Researcher: The target is a bacterial DNA polymerase beta domain protein region: MVKKIDSRVKNTIMEYISKLKKEINVIDVYLFGSYAKGNYHNDSDIDIAVISDQFKGDCIEDRLLLMRLRRDIDLRIEPHPFRPEDFTDEDPFVKEIKEYGIRIPF

The starting nanobody, numbered sequentially along its chain, is: QVQLQESGGGLVQPGGSLRLSCAASGFTFSGYYMTWVRQAPGEGREWVSSIFRGGSTTYYADSVKGRFTIARDNVKNTLYLLMDSLKSDDTAVYYCARPGFEGDRVSWGQGTQVTVSS

Here is the predicted structure of the unmutated complex.
């Protein structure tokens, strides 16, 4: 299913993924939240799930790395780290991301 | 060692309000996003709301948006769900959940029953 993403938002996400790939093994990226649903405002967070086998899950250090890397790109980016073994339908939040989010190819 | 214990459920009339609590222990509560789900009789689990570590980033299912408020107290290690304008469709067992971490599976509480009788 093809979902529409604002081209400026897509470009920002792609730039962020390029920067992430220099630091970690990026397995998957999902856009979720208001930008994935199309009901965003200019001040809305760009919520993205970043899946990497180098994360410890949703720990403080994983989040800080992701926040540091968005700094020179777009401060609206709200990154959420996931390990692949934690990014499963067992977690109801992950299930919501997979069902209503947009997987970003790269 | 991870423990999640829900409370605050009960019987309430339509239009009423309840506050659910989830007491957390055995892990660093402030380091995790937390989730409420519910399960009505004969139904699968339905995601209700999630809240991120600092408490300012929240997400809601469309069915509860505007009526429910998720909150957390990182000093008391407690997650809350403030439910207003309750309807019969909100009748369910409500569970809090902590995501998996370092090989751990998702941790679930025992649940608290909310019954909205009309």
């Amino acid at each position: 299913m093809v979902k529409k993403i604002d081209s400026r938002v897509k470009n920002t996400i792609m730039e962020y993924i390029s920067k992430l790939k220099k630091e970690i093994n990026v397995i998957d990226v999902y856009l979720f939240g208001s930008y994935a649903k199309g009901n965003y405002h200019n001040d809305s967070d760009i919520d993205i799930a970043v899946i990497s086998d180098q994360f410890k899950g949703d720990c403080i250090e994983d989040r800080l790395l992701l926040m540091r890397l968005r700094r020179d790109i777009d401060l609206r980016i709200e990154p959420h780290p996931f390990r692949p073994e934690d990014f499963t339908d067992e977690d109801p939040f992950v299930k919501e991301i997979k069902e209503y989010g947009i997987r970003i190819p790269f | 060692q991870v423990q999640l214990q829900e409370s605050g459920g009960g019987l309430v009339q339509p239009g009423g309000s309840l506050r659910l609590s989830c007491a957390a222990s055995g892990f660093t509560f402030s380091g995790y996003y937390m989730t409420w789900v519910r399960q009505a009789p004969g139904e699968g689990r339905e995601w209700v709301s999630s809240i991120f570590r600092g408490g300012s980033t929240t997400y809601y299912a469309d069915s509860v948006k505007g009526r429910f408020t998720i909150a957390r107290d990182n000093v008391k290690n407690t997650l809350y769900l403030l439910m207003d304008s309750l309807k019969s469709d909100d009748t369910a067992v409500y569970y809090c959940a902590r995501p998996g971490f370092e090989g751990d599976r998702v941790s679930w509480g025992q649940g608290t029953q909310v019954t909205v009788s009309s």

Modeller: All structures and outcomes here are computed predictions rather than measurements, and real binding may differ.

Researcher: How does the binder fare with p.Thr35Tyr, in CDR1?

Modeller: It ranks far worse than the start. Thr35 only grazes target Pro92 and Phe93, and with tyrosine the binder cannot be placed reliably. There is probably too little room for a large ring.

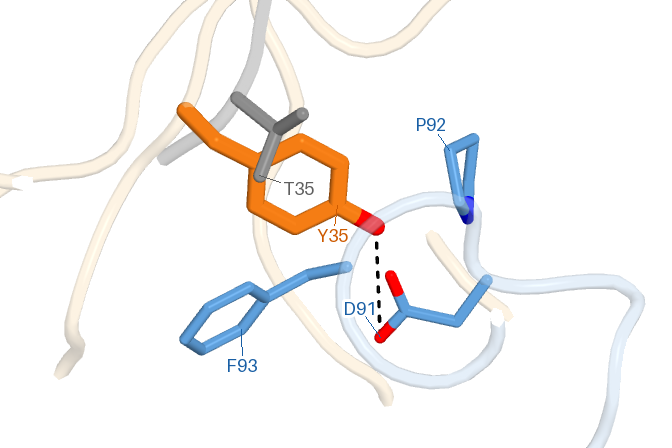
Close-up of p.Thr35Tyr, with the old side chain in gray, the new one in orange, and target Asp91, Pro92 and Phe93 in blue. In every panel, a dashed line is a polar contact in that particular model; the text goes by what most predictions agree on, which may be fewer bonds.

Researcher: What about p.Ser50Arg, in CDR2?

Modeller: That is predicted to be severely damaging. The small serine rests against target Phe93, while the arginine variant has no dependable binding mode. A long, charged side chain may fit poorly against that hydrophobic ring.

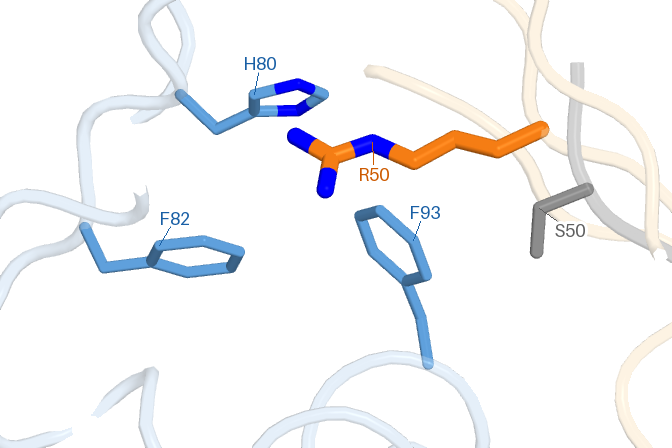
Mutation p.Ser50Arg with target His80, Phe82 and Phe93.

Researcher: And p.Pro99His, in CDR3?

Modeller: It is far inferior by the score. Pro99 just brushes target Asp91, and the histidine complex is too uncertain to interpret. So slight a contact does not explain the loss.

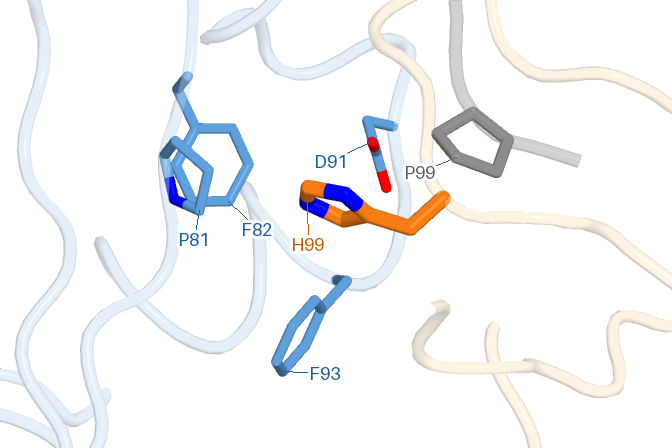
Mutation p.Pro99His with target Pro81, Phe82, Asp91 and Phe93.

Researcher: What does p.Tyr33Phe do in CDR1?

Modeller: The variant is predicted to bind much more weakly. Tyr33 lies against target Asp58, Phe82 and Phe93 and hydrogen-bonds to Asp91. Phenylalanine lacks only the hydroxyl, yet gives no reliable complex, which suggests that this hydrogen bond matters greatly.

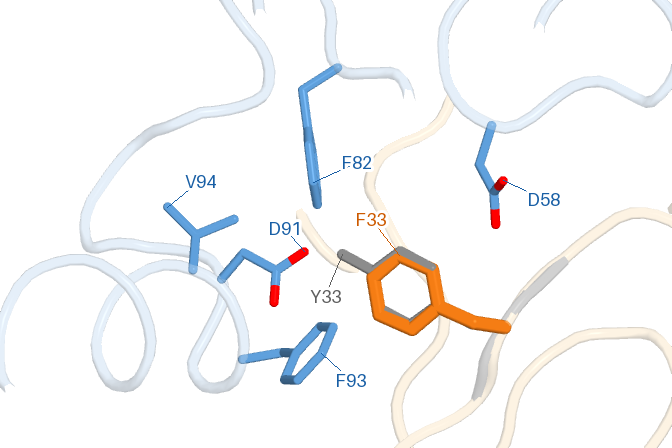
Mutation p.Tyr33Phe, laid onto the earlier design's pose, with target Phe82, Asp91 and Phe93.

Researcher: And p.Tyr33Asp, at the same position?

Modeller: It also ranks far worse, and its placement is uncertain. Aspartate gives up the ring that meets the target's phenylalanines, and its charge may repel target Asp58 and Asp91.

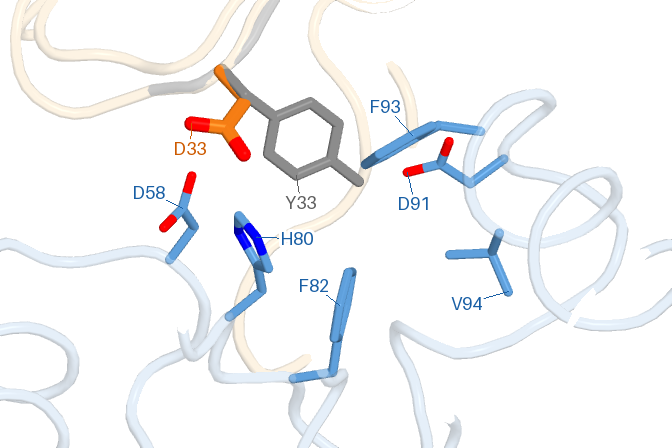
Mutation p.Tyr33Asp, laid onto the earlier design's pose, with target Asp58, Phe82, Asp91 and Phe93.

Researcher: How about p.Tyr33His?

Modeller: That is predicted to be very damaging too, leaving no trustworthy pose. Histidine is aromatic and can form hydrogen bonds, but is probably too short to reach target Asp91 as tyrosine does.

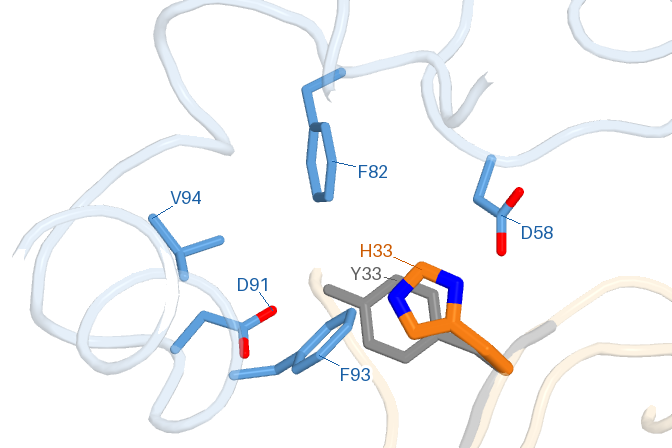
Mutation p.Tyr33His, laid onto the earlier design's pose, with target Phe82, Asp91 and Phe93.

Researcher: Back in CDR3, what comes of p.Pro99Asn?

Modeller: It ranks far worse, so the start is still the incumbent. Proline's faint contact with target Asp91 gives way to an uncertain complex. Since histidine and asparagine both fare badly, proline's constrained backbone may be holding the loop in shape.

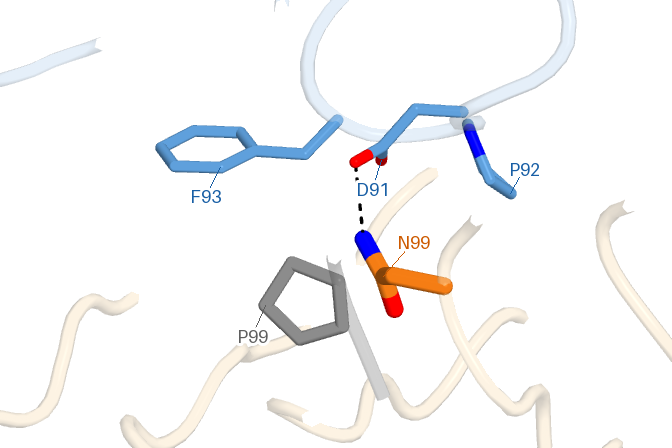
Mutation p.Pro99Asn with target Asp91, Pro92 and Phe93.

Researcher: What about p.Phe101Arg, in the same loop?

Modeller: It ranks better and becomes the incumbent. Phe101 leans on target Gly57 and Cys59, whereas arginine hydrogen-bonds to the Gly57 backbone. Elsewhere, the backbones of binder Glu102 and Gly103 gain hydrogen bonds to target Asp86, while binder Tyr33 loses contact with target Asp58. A positive hydrogen-bond donor plausibly suits this acidic neighbourhood better than a hydrophobic ring.

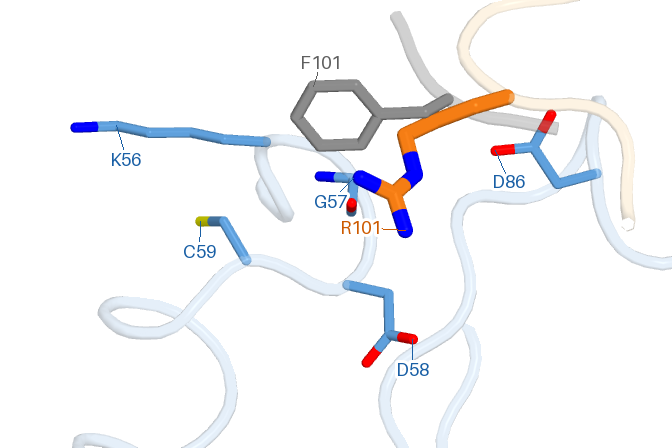
Mutation p.Phe101Arg with target Gly57, Asp58, Cys59 and Asp86.

Researcher: How does p.Tyr59Thr, in CDR2, compare with that incumbent?

Modeller: Predicted binding is much weaker. Binder Tyr59 sits against target Phe32, Asp47 and Phe93, with hydrogen bonds to Asp47 and His80. The threonine variant cannot be positioned with confidence, presumably because so short a side chain cannot span those partners.

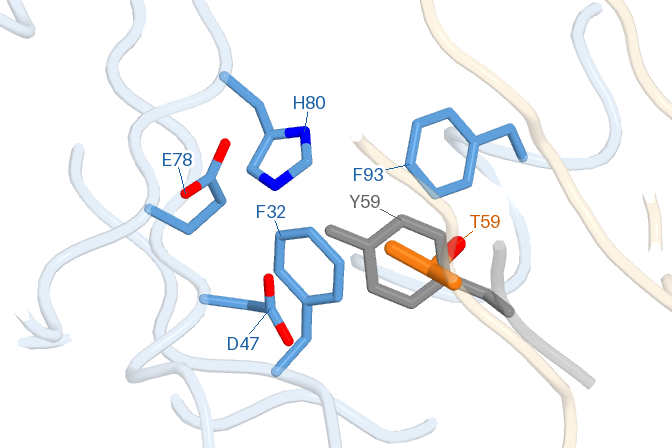
Mutation p.Tyr59Thr with target Phe32, Asp47, His80 and Phe93.

Researcher: And p.Glu102Gly, in CDR3?

Modeller: It is superior by the score and is carried forward with Arg101. Both glutamate and glycine hydrogen-bond through their backbone to target Asp86, so the contacts do not explain the gain. Removing a negative charge near target Glu85 and Asp86 may help.

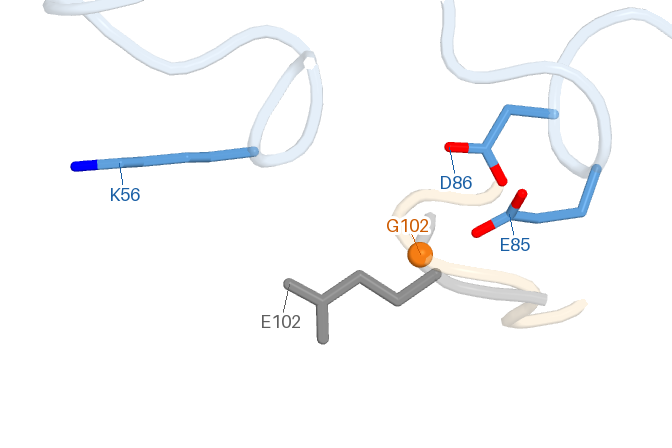
Mutation p.Glu102Gly with target Lys56, Glu85 and Asp86.

Researcher: What happens with p.Ser50Asp, in CDR2?

Modeller: It ranks far below the incumbent. Serine touches target Phe93, and aspartate, like arginine, yields no credible arrangement. With both charges disfavoured, I infer that this spot needs something small and neutral.

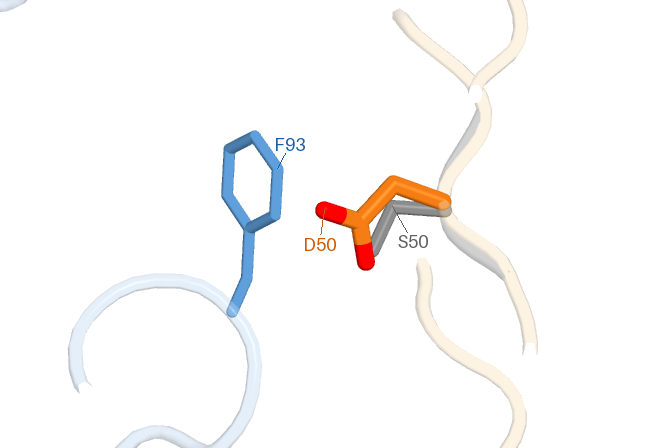
Mutation p.Ser50Asp, laid onto the earlier design's pose, with target Phe93.

Researcher: How does the trial of p.Val106Glu, in CDR3, turn out?

Modeller: The mutation is predicted to be highly damaging. Val106 nestles against target Glu90 and Asp91, and its backbone hydrogen-bonds to Glu90. The variant's pose is unresolved, but repulsion from those two acids is a likely cause.

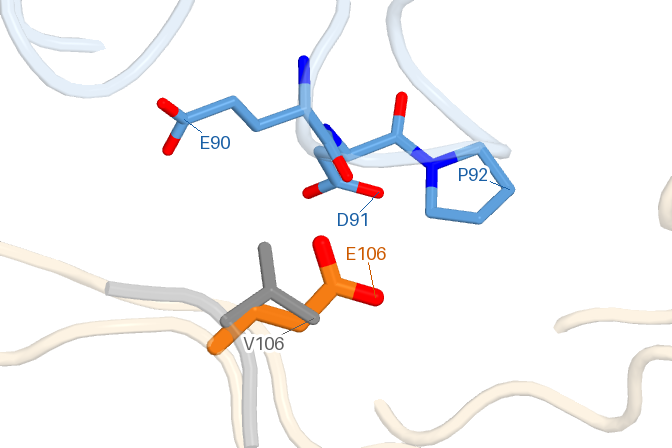
Mutation p.Val106Glu with target Glu90, Asp91 and Pro92.

Researcher: What about p.Arg101Tyr?

Modeller: By the score, it is far inferior. In the incumbent, Arg101 touches target Gly57, hydrogen-bonds to its backbone and forms a salt bridge with Asp58. Tyrosine spreads over target Gly57, Asp58, Cys59, Asp62 and Pro81, hydrogen-bonding to that Asp62. Binder Phe52 and Tyr59 also gain contacts with target Phe32 and Gly33, respectively.

However, the salt bridge goes, as do the hydrogen bonds from binder Tyr59 to target His80 and from binder Val106 to target Glu90. The added packing apparently cannot make up for these polar links.

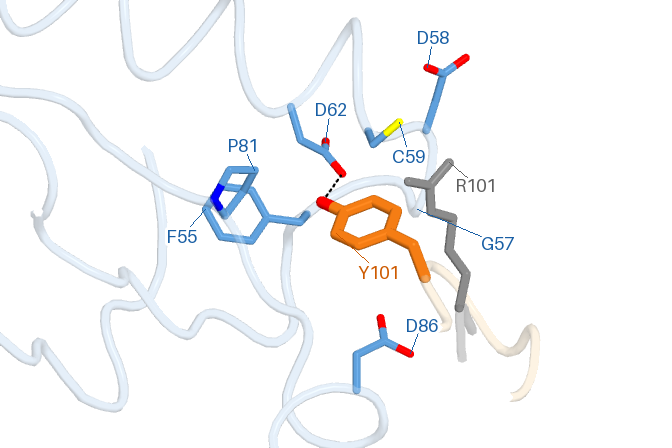
Mutation p.Arg101Tyr with target Gly57, Asp58, Cys59, Asp62 and Pro81.

Researcher: And p.Val106Tyr?

Modeller: It is predicted to bind far more weakly. Tyrosine keeps valine's contacts with target Glu90 and Asp91 and adds Pro92. But its backbone hydrogen bond to Glu90 disappears, along with the one from binder Gly103 to target Asp86. The bulkier residue may push the loop out of position.

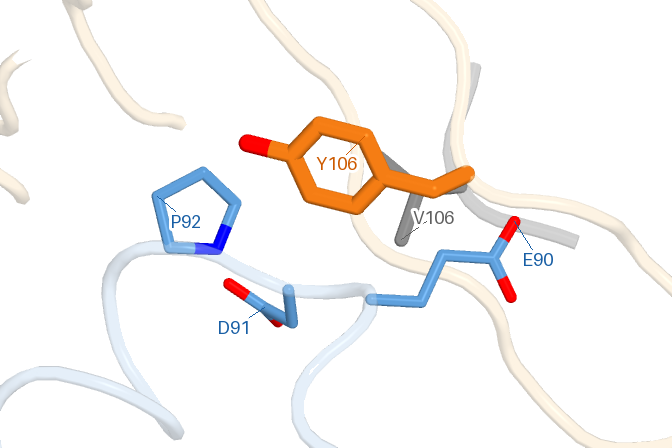
Mutation p.Val106Tyr with target Glu90, Asp91 and Pro92.

Researcher: What does p.Arg53Pro do in CDR2?

Modeller: It is predicted to be advantageous and joins Arg101 and Gly102 in the incumbent. Arg53 presses against target Arg63, putting two positive charges together, and its starting salt bridge with target Asp58 is already absent. Proline instead rests on target Cys59 and Ile60, and binder Thr57 gains a hydrogen bond to target Glu78. The benefit probably comes from trading repulsion for nonpolar contact.

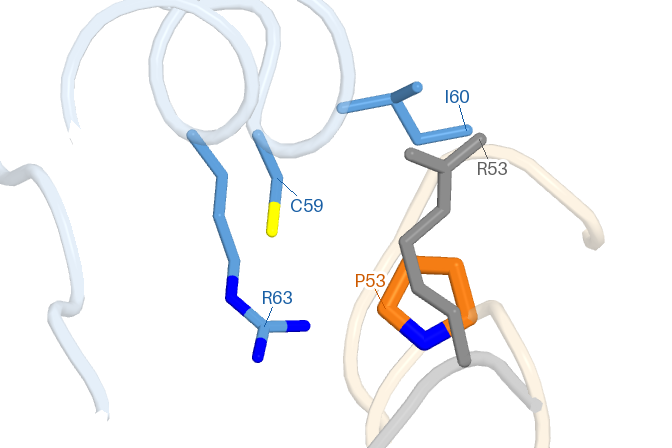
Mutation p.Arg53Pro with target Cys59, Ile60 and Arg63.

Researcher: How about p.Gly102Tyr, in CDR3?

Modeller: It is predicted to be tolerated, ranking about the same, so the incumbent keeps glycine. Tyrosine retains the backbone hydrogen bond to target Asp86, adds one to the backbone of target Lys56, and lies against Lys56, Gly57 and Arg83. Binder Arg101 gains packing and a salt bridge with target Asp58, while binder Pro53 loses touch with target Cys59. The extra contacts bring no clear advantage.

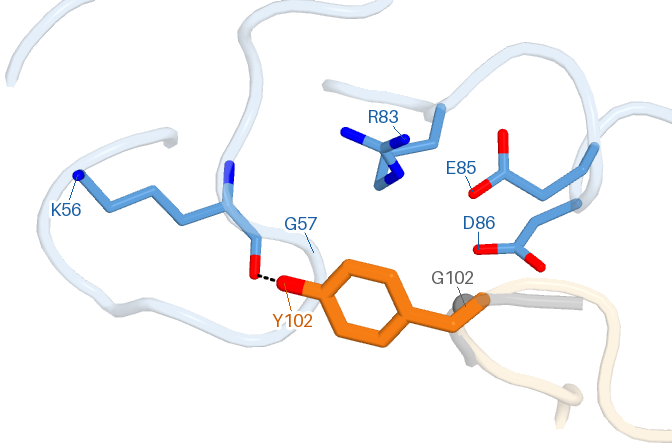
Mutation p.Gly102Tyr with target Lys56, Gly57, Arg83 and Asp86.

Researcher: Which design ranks best overall?

Modeller: The one carrying p.Arg53Pro/p.Phe101Arg/p.Glu102Gly, which ranks far better than the start and has a confidently predicted interface. Its sequence is: QVQLQESGGGLVQPGGSLRLSCAASGFTFSGYYMTWVRQAPGEGREWVSSIFPGGSTTYYADSVKGRFTIARDNVKNTLYLLMDSLKSDDTAVYYCARPGRGGDRVSWGQGTQVTVSS

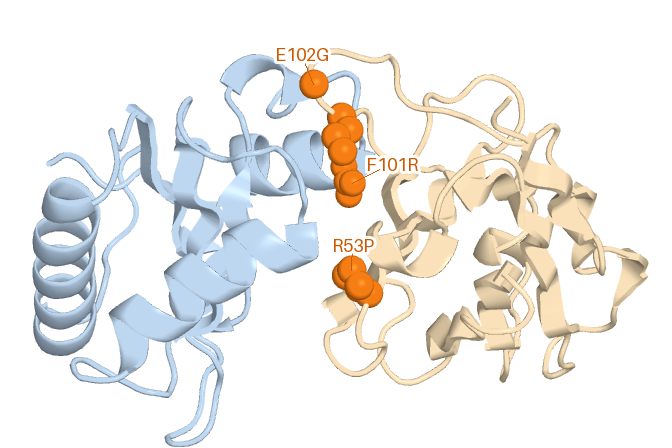
The whole final complex, with the target in pale blue, the binder in pale orange, and the side chains changed by p.Arg53Pro/p.Phe101Arg/p.Glu102Gly as orange spheres.

Researcher: So what does this target want from a binder?

Modeller: The predictions favour a largely aromatic surface around target Pro92 and Phe93. Binder Tyr33, Trp47, Phe52 and Tyr59 gather at Phe93, along with the small, neutral Ser50, while framework Val37, Trp47 and Trp108 cover Pro92. Tyrosine seems to suit positions 33 and 59 because it combines a ring with hydrogen bonding, to target Asp91 from the former and to Asp47 and His80 from the latter.

Around that core, they favour nonpolar proline at binder position 53, arginine at 101, and an uncharged residue at 102, where size appears to matter little. CDR3 meets target Asp86 and Glu90 through the backbone of binder residues 102, 103 and 106, probably helped by rigid Pro99 and compact Val106. Salt bridges join binder Arg105 to target Glu90 and binder Asp62 to target Lys37.

In the binder, the predictions argue against trimming either of those tyrosines, replacing Pro99, adding bulk at 35 or 106, and placing a charge at 50, an acid at 106 or an aromatic ring at 101. They also disfavour extra packing that comes at the cost of the loop's backbone hydrogen bonds.